Engineer: The target is an ATP-dependent DNA ligase from Pseudonocardia.

Target sequence: MDRPAFVLHEHRRPQHHFDLRLEENGVLRSWAVPRGMPVGPSDNRLAVPVPDHAMDHLDYTDADKDVADTGWWEEHDRNERRIVFTLHGRGEPRRYVLVHTGRDWLLRLTKEQPGATS

Starting binder sequence: MKSIEELLKEFKELKKEMMKDASELGISPEIAKQLLREKFDFIIAQQGFENHKEIHKAMEEILFQ

Predicted structure:
């Protein structure tokens, strides 16, 4: 059964921001998402790639870092410029796209979401 | 640590790169400028200049050029 883990960490310092971490190939591939995950269909978020983390970071917390969401993720499409994926966290599943835009990534909700009928 | 002068030079280069990349990907200039602001704010905070009024003013001028 292949249900790779994810965690969304919330950081208070040095400034308030979030980190999205997706389990892949035995590590947590990570992006800083300073404004947090998009909540509406018109939200465009900067995602800054940061170094991979070891798997024991999934549940790591301290005085300045909390687990804002966690669960598993599933990939729907991938190439060098994009990853389309669904996060199965504490709430309803949400589908996103990460688009590589040179040095950084753009993070959006997809128009189609799990549970929608086409 | 980068000086303020070096950061502003970097911001100009990042704007040039982001606007070019956004155009090639069909991302609107408005979205590209929003992403640039998020990037600049992130960098400013990481360098310890979050409360520095002059760097924020200079950043706004770069974004509107």
């Amino acid at each position: 059964m292949d249900r790779p883990a994810f965690v969304l960490h919330e950081h208070r310092r040095p400034q308030h921001h979030f980190d999205l971490r997706l389990e892949e190939n035995g590590v947590l591939r990570s992006w800083a998402v300073p404004r947090g995950m998009p909540v509406g269909p018109s939200d465009n978020r900067l995602a800054v790639p940061v170094p991979d983390h070891a798997m024991d970071h999934l549940d790591y917390t301290d005085a300045d870092k909390d687990v804002a969401d966690t669960g598993w993720w599933e990939e729907h499409d991938r190439n060098e410029r994009r990853i389309v994926f669904t996060l199965h966290g504490r709430g309803e599943p949400r589908r996103y796209v990460l688009v590589h835009t040179g040095r950084d990534w753009l993070l959006r909700l997809t128009k189609e979401q799990p549970g929608a009928t086409s | 640590m980068k000086s303020i002068e070096e950061l502003l030079k970097e911001f100009k280069e990042l704007k040039k790169e982001m606007m070019k990349d956004a155009s090639e990907l069909g991302i609107s200039p408005e979205i590209a400028k929003q992403l640039l602001r998020e990037k600049f704010d992130f960098i400013i905070a990481q360098q310890g200049f979050e409360n520095h009024k002059e760097i924020h003013k200079a950043m706004e001028e770069i974004l509107f050029q």

Analyst: Every structure and every effect on binding described here comes from computation, not from experiment.

Engineer: The first trial makes p.Glu24Lys and p.Gln34Ser in the binder. Glu24 has no lasting target contact, while Gln34 hydrogen-bonds to the backbone of target Asn44. Is complex formation favoured or disfavoured?

Analyst: Favoured, by prediction, so this becomes the parent sequence on which further trials build. Lys24 has no lasting contact either, and Ser34 only grazes Asn44. Binder Asp21, Ile27 and Ile31 gain packing against target Gly102, Thr101 and Leu106, respectively. The smaller serine may let the helices settle differently, but neither substitution can be credited alone.

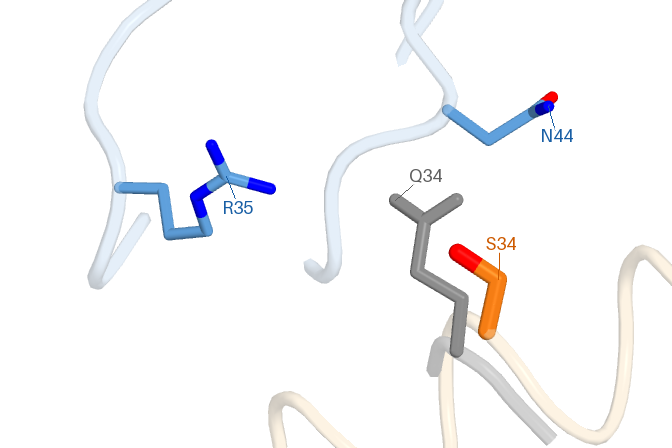
The p.Gln34Ser site, with the old side chain gray, the new one orange, and target Arg35 and Asn44 blue. Only one of the repeated predictions is pictured each time, with dashes for its possible hydrogen bonds; the text counts only contacts that most of the models share.

Engineer: Binder Leu14 rests against target Arg103, and Asp21 against target Gly102. Do p.Leu14Lys and p.Asp21Ser make a weaker binder?

Analyst: Yes, a weaker one is predicted, and the parent sequence stays. Lys14 holds no contact, and Ser21 only brushes target Thr101. Lost packing or a positive charge near Arg103 could be responsible.

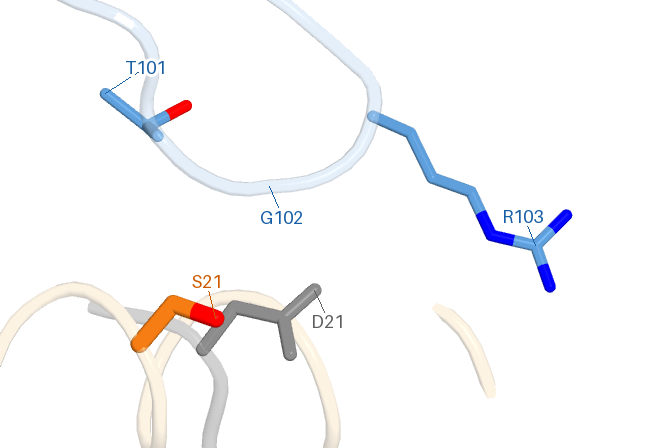
The p.Asp21Ser site with target Thr101, Gly102 and Arg103.

Engineer: What is the expected affinity change for p.Asp21Asn alone, replacing that aspartate beside target Gly102?

Analyst: An increase, and the substitution is carried forward. Asn21 lies against target Thr101 and hydrogen-bonds to its backbone. Unlike a charged aspartate, the amide can donate a hydrogen bond, which probably suits this loop. Binder Phe42 also gains contact with target Gln15, although binder Ile27 leaves Thr101 and binder Glu38 loses its salt bridge to target Arg35.

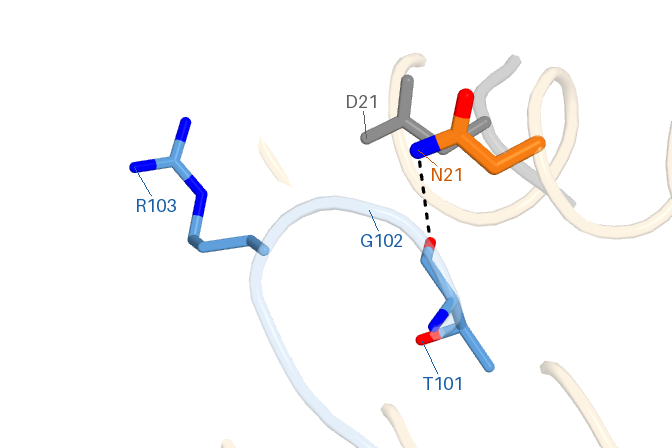
The p.Asp21Asn site with target Thr101, Gly102 and Arg103.

Engineer: Binder Gln46, on helix 2, just reaches target Gln15. Does p.Gln46Met favour or disfavour complex formation?

Analyst: Neither; predicted formation is about the same, so the parent sequence stands. Met46 meets target Pro14, while binder Phe42 loses Gln15, perhaps an even trade.

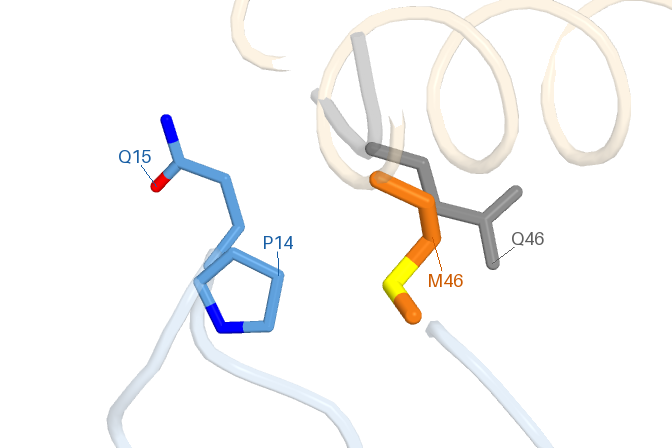
The p.Gln46Met site with target Pro14 and Gln15.

Engineer: Binder Glu38 touches target Arg35, Arg45 and Leu46, and hydrogen-bonds to the Leu46 backbone. Its neighbour Lys39 touches Leu46 and forms a salt bridge with target Asp104. Do p.Glu38Arg and p.Lys39Glu weaken binding?

Analyst: Yes, predicted binding is far weaker, and both are dropped. The binder cannot be placed reliably, so its new contacts are unknown. The reversals plausibly set like charges against Arg35 and Asp104.

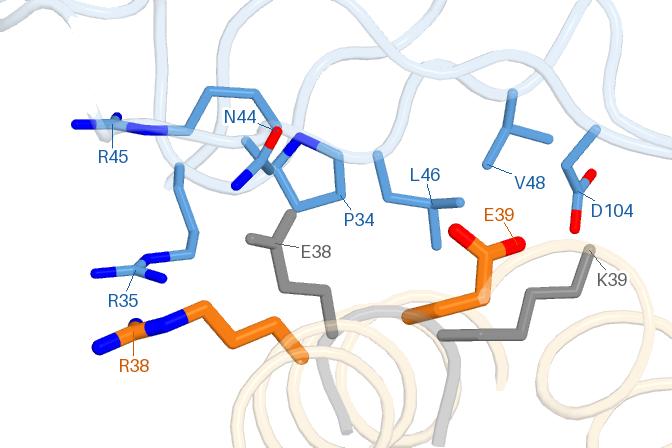
The p.Glu38Arg and p.Lys39Glu sites, with target residues including Arg35, Leu46 and Asp104.

Engineer: What affinity change is expected from p.Glu38Arg alone, replacing the glutamate against target Arg35, Arg45 and Leu46?

Analyst: A large decrease, so Glu38 stays. Arg38 still touches Arg35 and Leu46, but brings its positive charge close to that of Arg35, making repulsion the likely cause. Binder Ile31 and Phe42 also lose target Leu106 and Gln15, respectively.

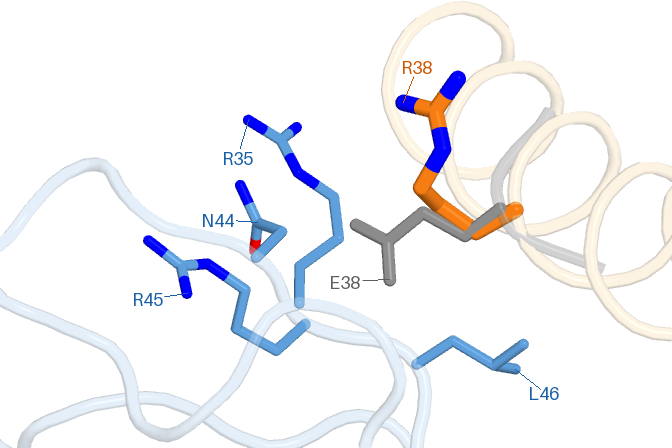
The p.Glu38Arg site with target Arg35, Asn44, Arg45 and Leu46.

Engineer: Is complex formation favoured or disfavoured by p.Leu14Phe, where the binder's leucine leans on target Arg103?

Analyst: Disfavoured in the prediction, and leucine is kept. Phe14 still meets Arg103, but binder Ile31 loses target Leu106 and binder Phe42 loses target Gln15. The rigid ring may disturb how the rest of the binder sits.

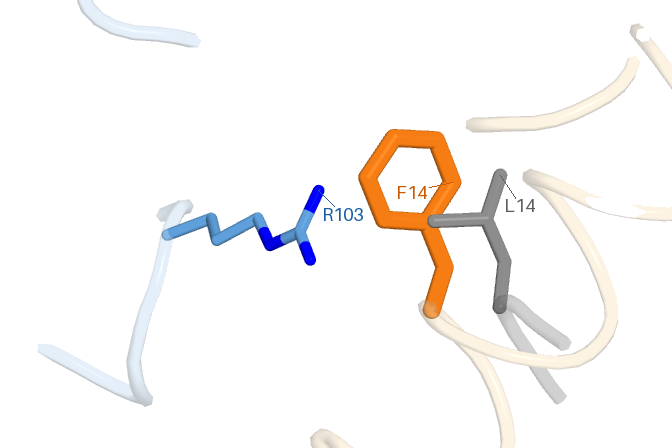
The p.Leu14Phe site with target Arg103.

Engineer: Binder Arg37 has no consistent target partner, while Lys39 contacts target Leu46 and pairs with Asp104. Do p.Arg37Gln and p.Lys39Phe give a weaker binder?

Analyst: Yes, a far weaker one by prediction, and neither is retained. No dependable arrangement of the complex emerges. Losing the lysine's salt bridge is a reasonable suspect, though this trial doesn't isolate it.

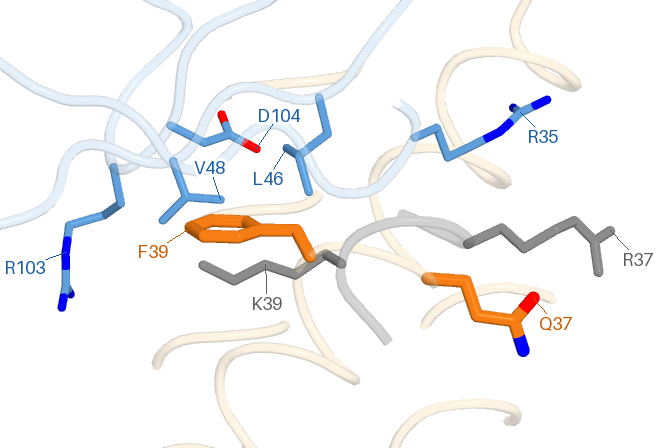
The p.Arg37Gln and p.Lys39Phe sites, with target residues including Arg35, Leu46 and Asp104.

Engineer: Binder Leu14 sits against target Arg103, and Asp41 grazes target Arg35. What is the expected affinity change for p.Leu14Asp with p.Asp41Ala?

Analyst: A large decrease, leaving the parent sequence unchanged. Asp14 forms a salt bridge with Arg103 but also approaches the negative target Asp104, while Ala41 brushes target Gln15. The binder shifts: among other changes, its Glu17 loses a salt bridge to Arg103, and its Lys39 comes near that same positive residue. The new ion pair seems to cost more than it brings.

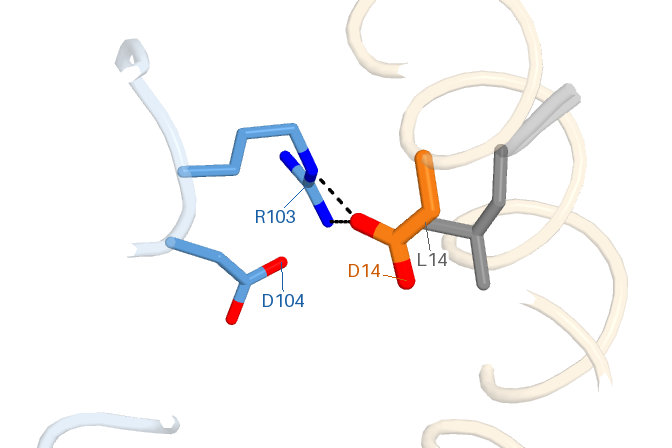
The p.Leu14Asp site with target Arg103 and Asp104.

Engineer: Do p.Lys39Leu and p.Asp41Gln favour or disfavour the complex? The lysine contacts target Leu46 and Asp104, and the aspartate hardly reaches target Arg35.

Analyst: They are predicted to disfavour it strongly and are discarded. Leu39 keeps the Leu46 contact but cannot pair with Asp104, and Gln41 has no lasting partner. Binder Glu38 regains its salt bridge to Arg35 without rescuing the design. This suggests that position 39 needs charge as well as packing, although Gln41 may contribute to the loss.

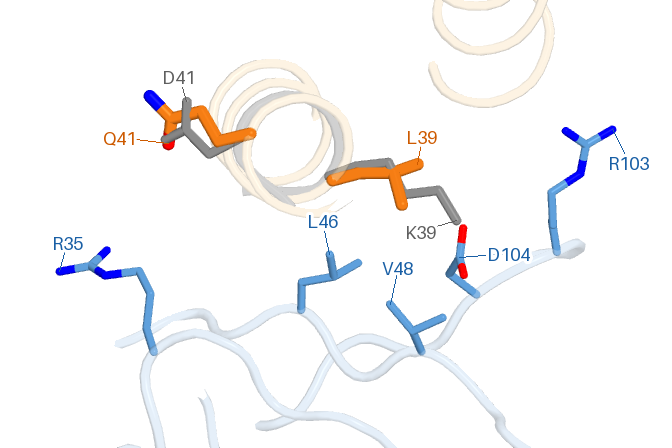
The p.Lys39Leu and p.Asp41Gln sites, with target residues including Arg35, Leu46 and Asp104.

Engineer: Does p.Leu14Met, replacing the leucine against target Arg103, make the binder weaker?

Analyst: Not weaker, just about equivalent in the prediction, so the parent sequence stays. Met14 makes no persistent target contact. Touching Arg103 from here may therefore matter less than having an uncharged, non-aromatic side chain of about leucine's size.

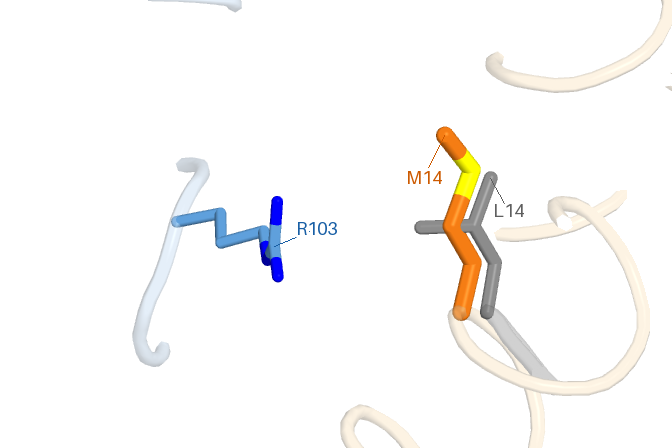
The p.Leu14Met site with target Arg103.

Engineer: Binder Glu10 has no regular target contact, and Ala45 rests on target Gln15. What affinity change is expected for p.Glu10Gln with p.Ala45Gly?

Analyst: An increase, and both join the parent sequence. Gln10 has no regular contact either, Gly45 only skims Gln15, and binder Glu38 recovers its salt bridge with target Arg35. That bridge may help, but the contacts don't reveal which substitution is responsible.

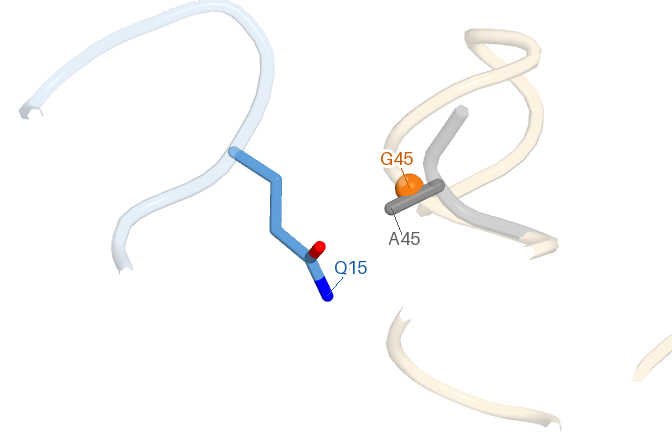
The p.Ala45Gly site with target Gln15.

Engineer: Binder Glu38 now pairs with target Arg35 besides contacting Arg45 and Leu46, and binder Leu14 still meets target Arg103. Do p.Leu14Asp and p.Glu38Asp weaken binding?

Analyst: Yes, modelled binding is weaker, and neither is kept. Asp14 has no stable contact. Asp38 touches Arg35 and Leu46 but lacks the salt bridge, the backbone hydrogen bond and the Arg45 contact. Either its shorter reach or the charge at position 14 could account for the result.

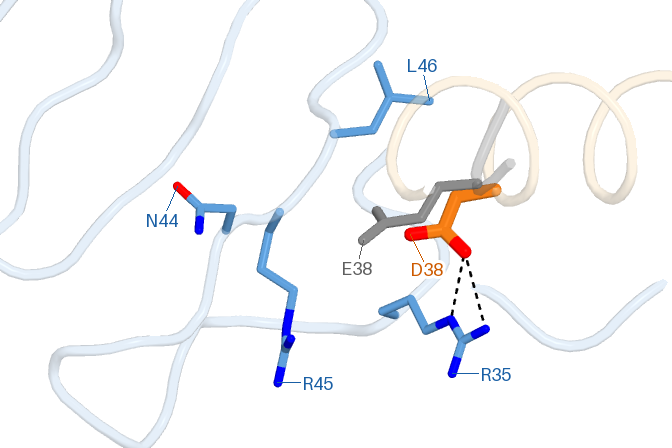
The p.Glu38Asp site with target Arg35, Asn44, Arg45 and Leu46.

Engineer: Binder Gly45 scarcely meets target Gln15. Is complex formation favoured or disfavoured by p.Gly45Tyr?

Analyst: Disfavoured, as computed, so glycine remains. Tyr45 lies against target Pro14 and Gln15, and binder Leu25 picks up target Arg81. These added contacts don't explain the decline.

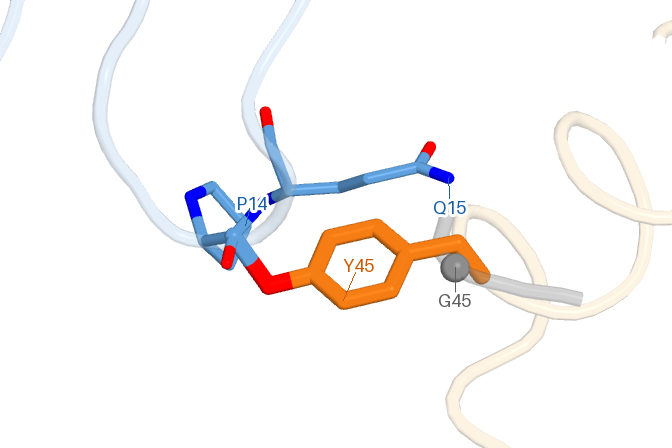
The p.Gly45Tyr site with target Pro14 and Gln15.

Engineer: Binder Ile31 nestles against target Asn44 and Leu106, and Leu14 against target Arg103. What is the expected affinity change for p.Leu14Phe with p.Ile31Phe?

Analyst: A large decrease, so the parent sequence holds. Phe14 keeps Arg103, while Phe31 keeps only Asn44. Binder Glu38 loses its hydrogen bond to target Leu46, and binder Lys39 nears the like charge of Arg103. Phe14 alone cost less in an earlier parent sequence, so the ring at position 31 probably adds a poor fit of its own.

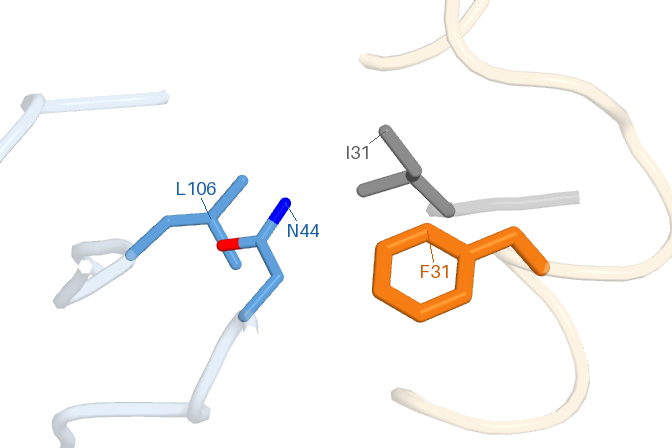
The p.Ile31Phe site with target Asn44 and Leu106.

Engineer: Binder Glu38 engages target Arg35, Arg45 and Leu46, whereas Phe64, on binder helix 3, has no sustained target contact. Do p.Glu38Asp and p.Phe64Asn make a weaker binder?

Analyst: Not weaker, just roughly equivalent by prediction, and they are not adopted. Asp38 loses Arg45 and the backbone hydrogen bond, but touches Leu46 and this time keeps the Arg35 salt bridge. Asn64 finds no target partner. A shorter acid seems tolerable, which points toward Asp14 as the liability in the earlier pairing, though Asp38 is never tried alone.

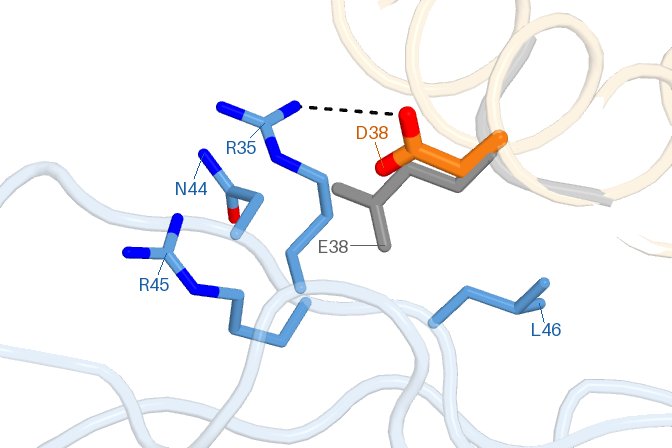
The p.Glu38Asp site with target Arg35, Asn44, Arg45 and Leu46.

Engineer: Which design is best overall?

Analyst: The one carrying p.Glu10Gln, p.Asp21Asn, p.Glu24Lys, p.Gln34Ser and p.Ala45Gly. It is predicted to bind far better than the starting design, with a confidently modelled interface.

Final sequence: MKSIEELLKQFKELKKEMMKNASKLGISPEIAKSLLREKFDFIIGQQGFENHKEIHKAMEEILFQ

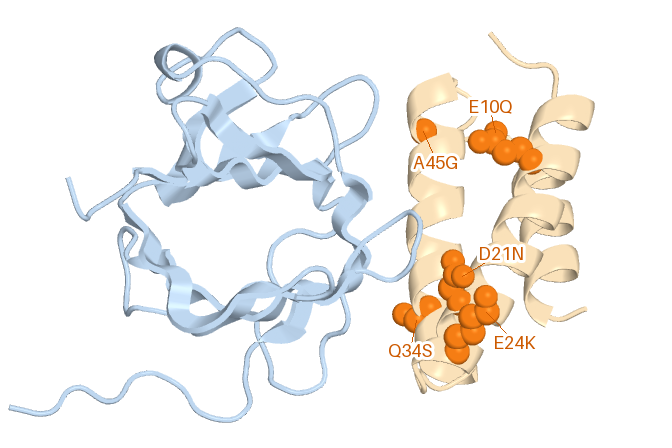
The whole final complex, with the target pale blue, the binder pale orange and side chains that differ from the start as orange spheres.

Engineer: What does this target want from a binder?

Analyst: The predictions favour complementary charges on binder helix 2: an acid at 38 for target Arg35 and lysine at 39 for target Asp104. Around them lie hydrophobic binder residues, with Ile31 on target Asn44 and Leu106, Leu35 on target Arg45, Leu46 and Leu106, and Phe42 on target His17, Ala32 and Pro34. The backbone of binder Asp41 hydrogen-bonds to target Gln15.

On helix 1, they favour asparagine at 21 for the backbone of target Thr101, and leucine or methionine at 14. Binder Glu17 pairs with target Arg103 and binder Leu25 touches Thr101, though these, like Leu35 and Phe42, are never varied. Small residues at binder positions 34 and 45 accompany predicted gains, but only in paired substitutions.

The predictions argue against arginine at binder position 38 and aromatic rings at 14 or 45. From combined substitutions, they also discourage replacing Lys39, charging position 14 or putting phenylalanine at 31.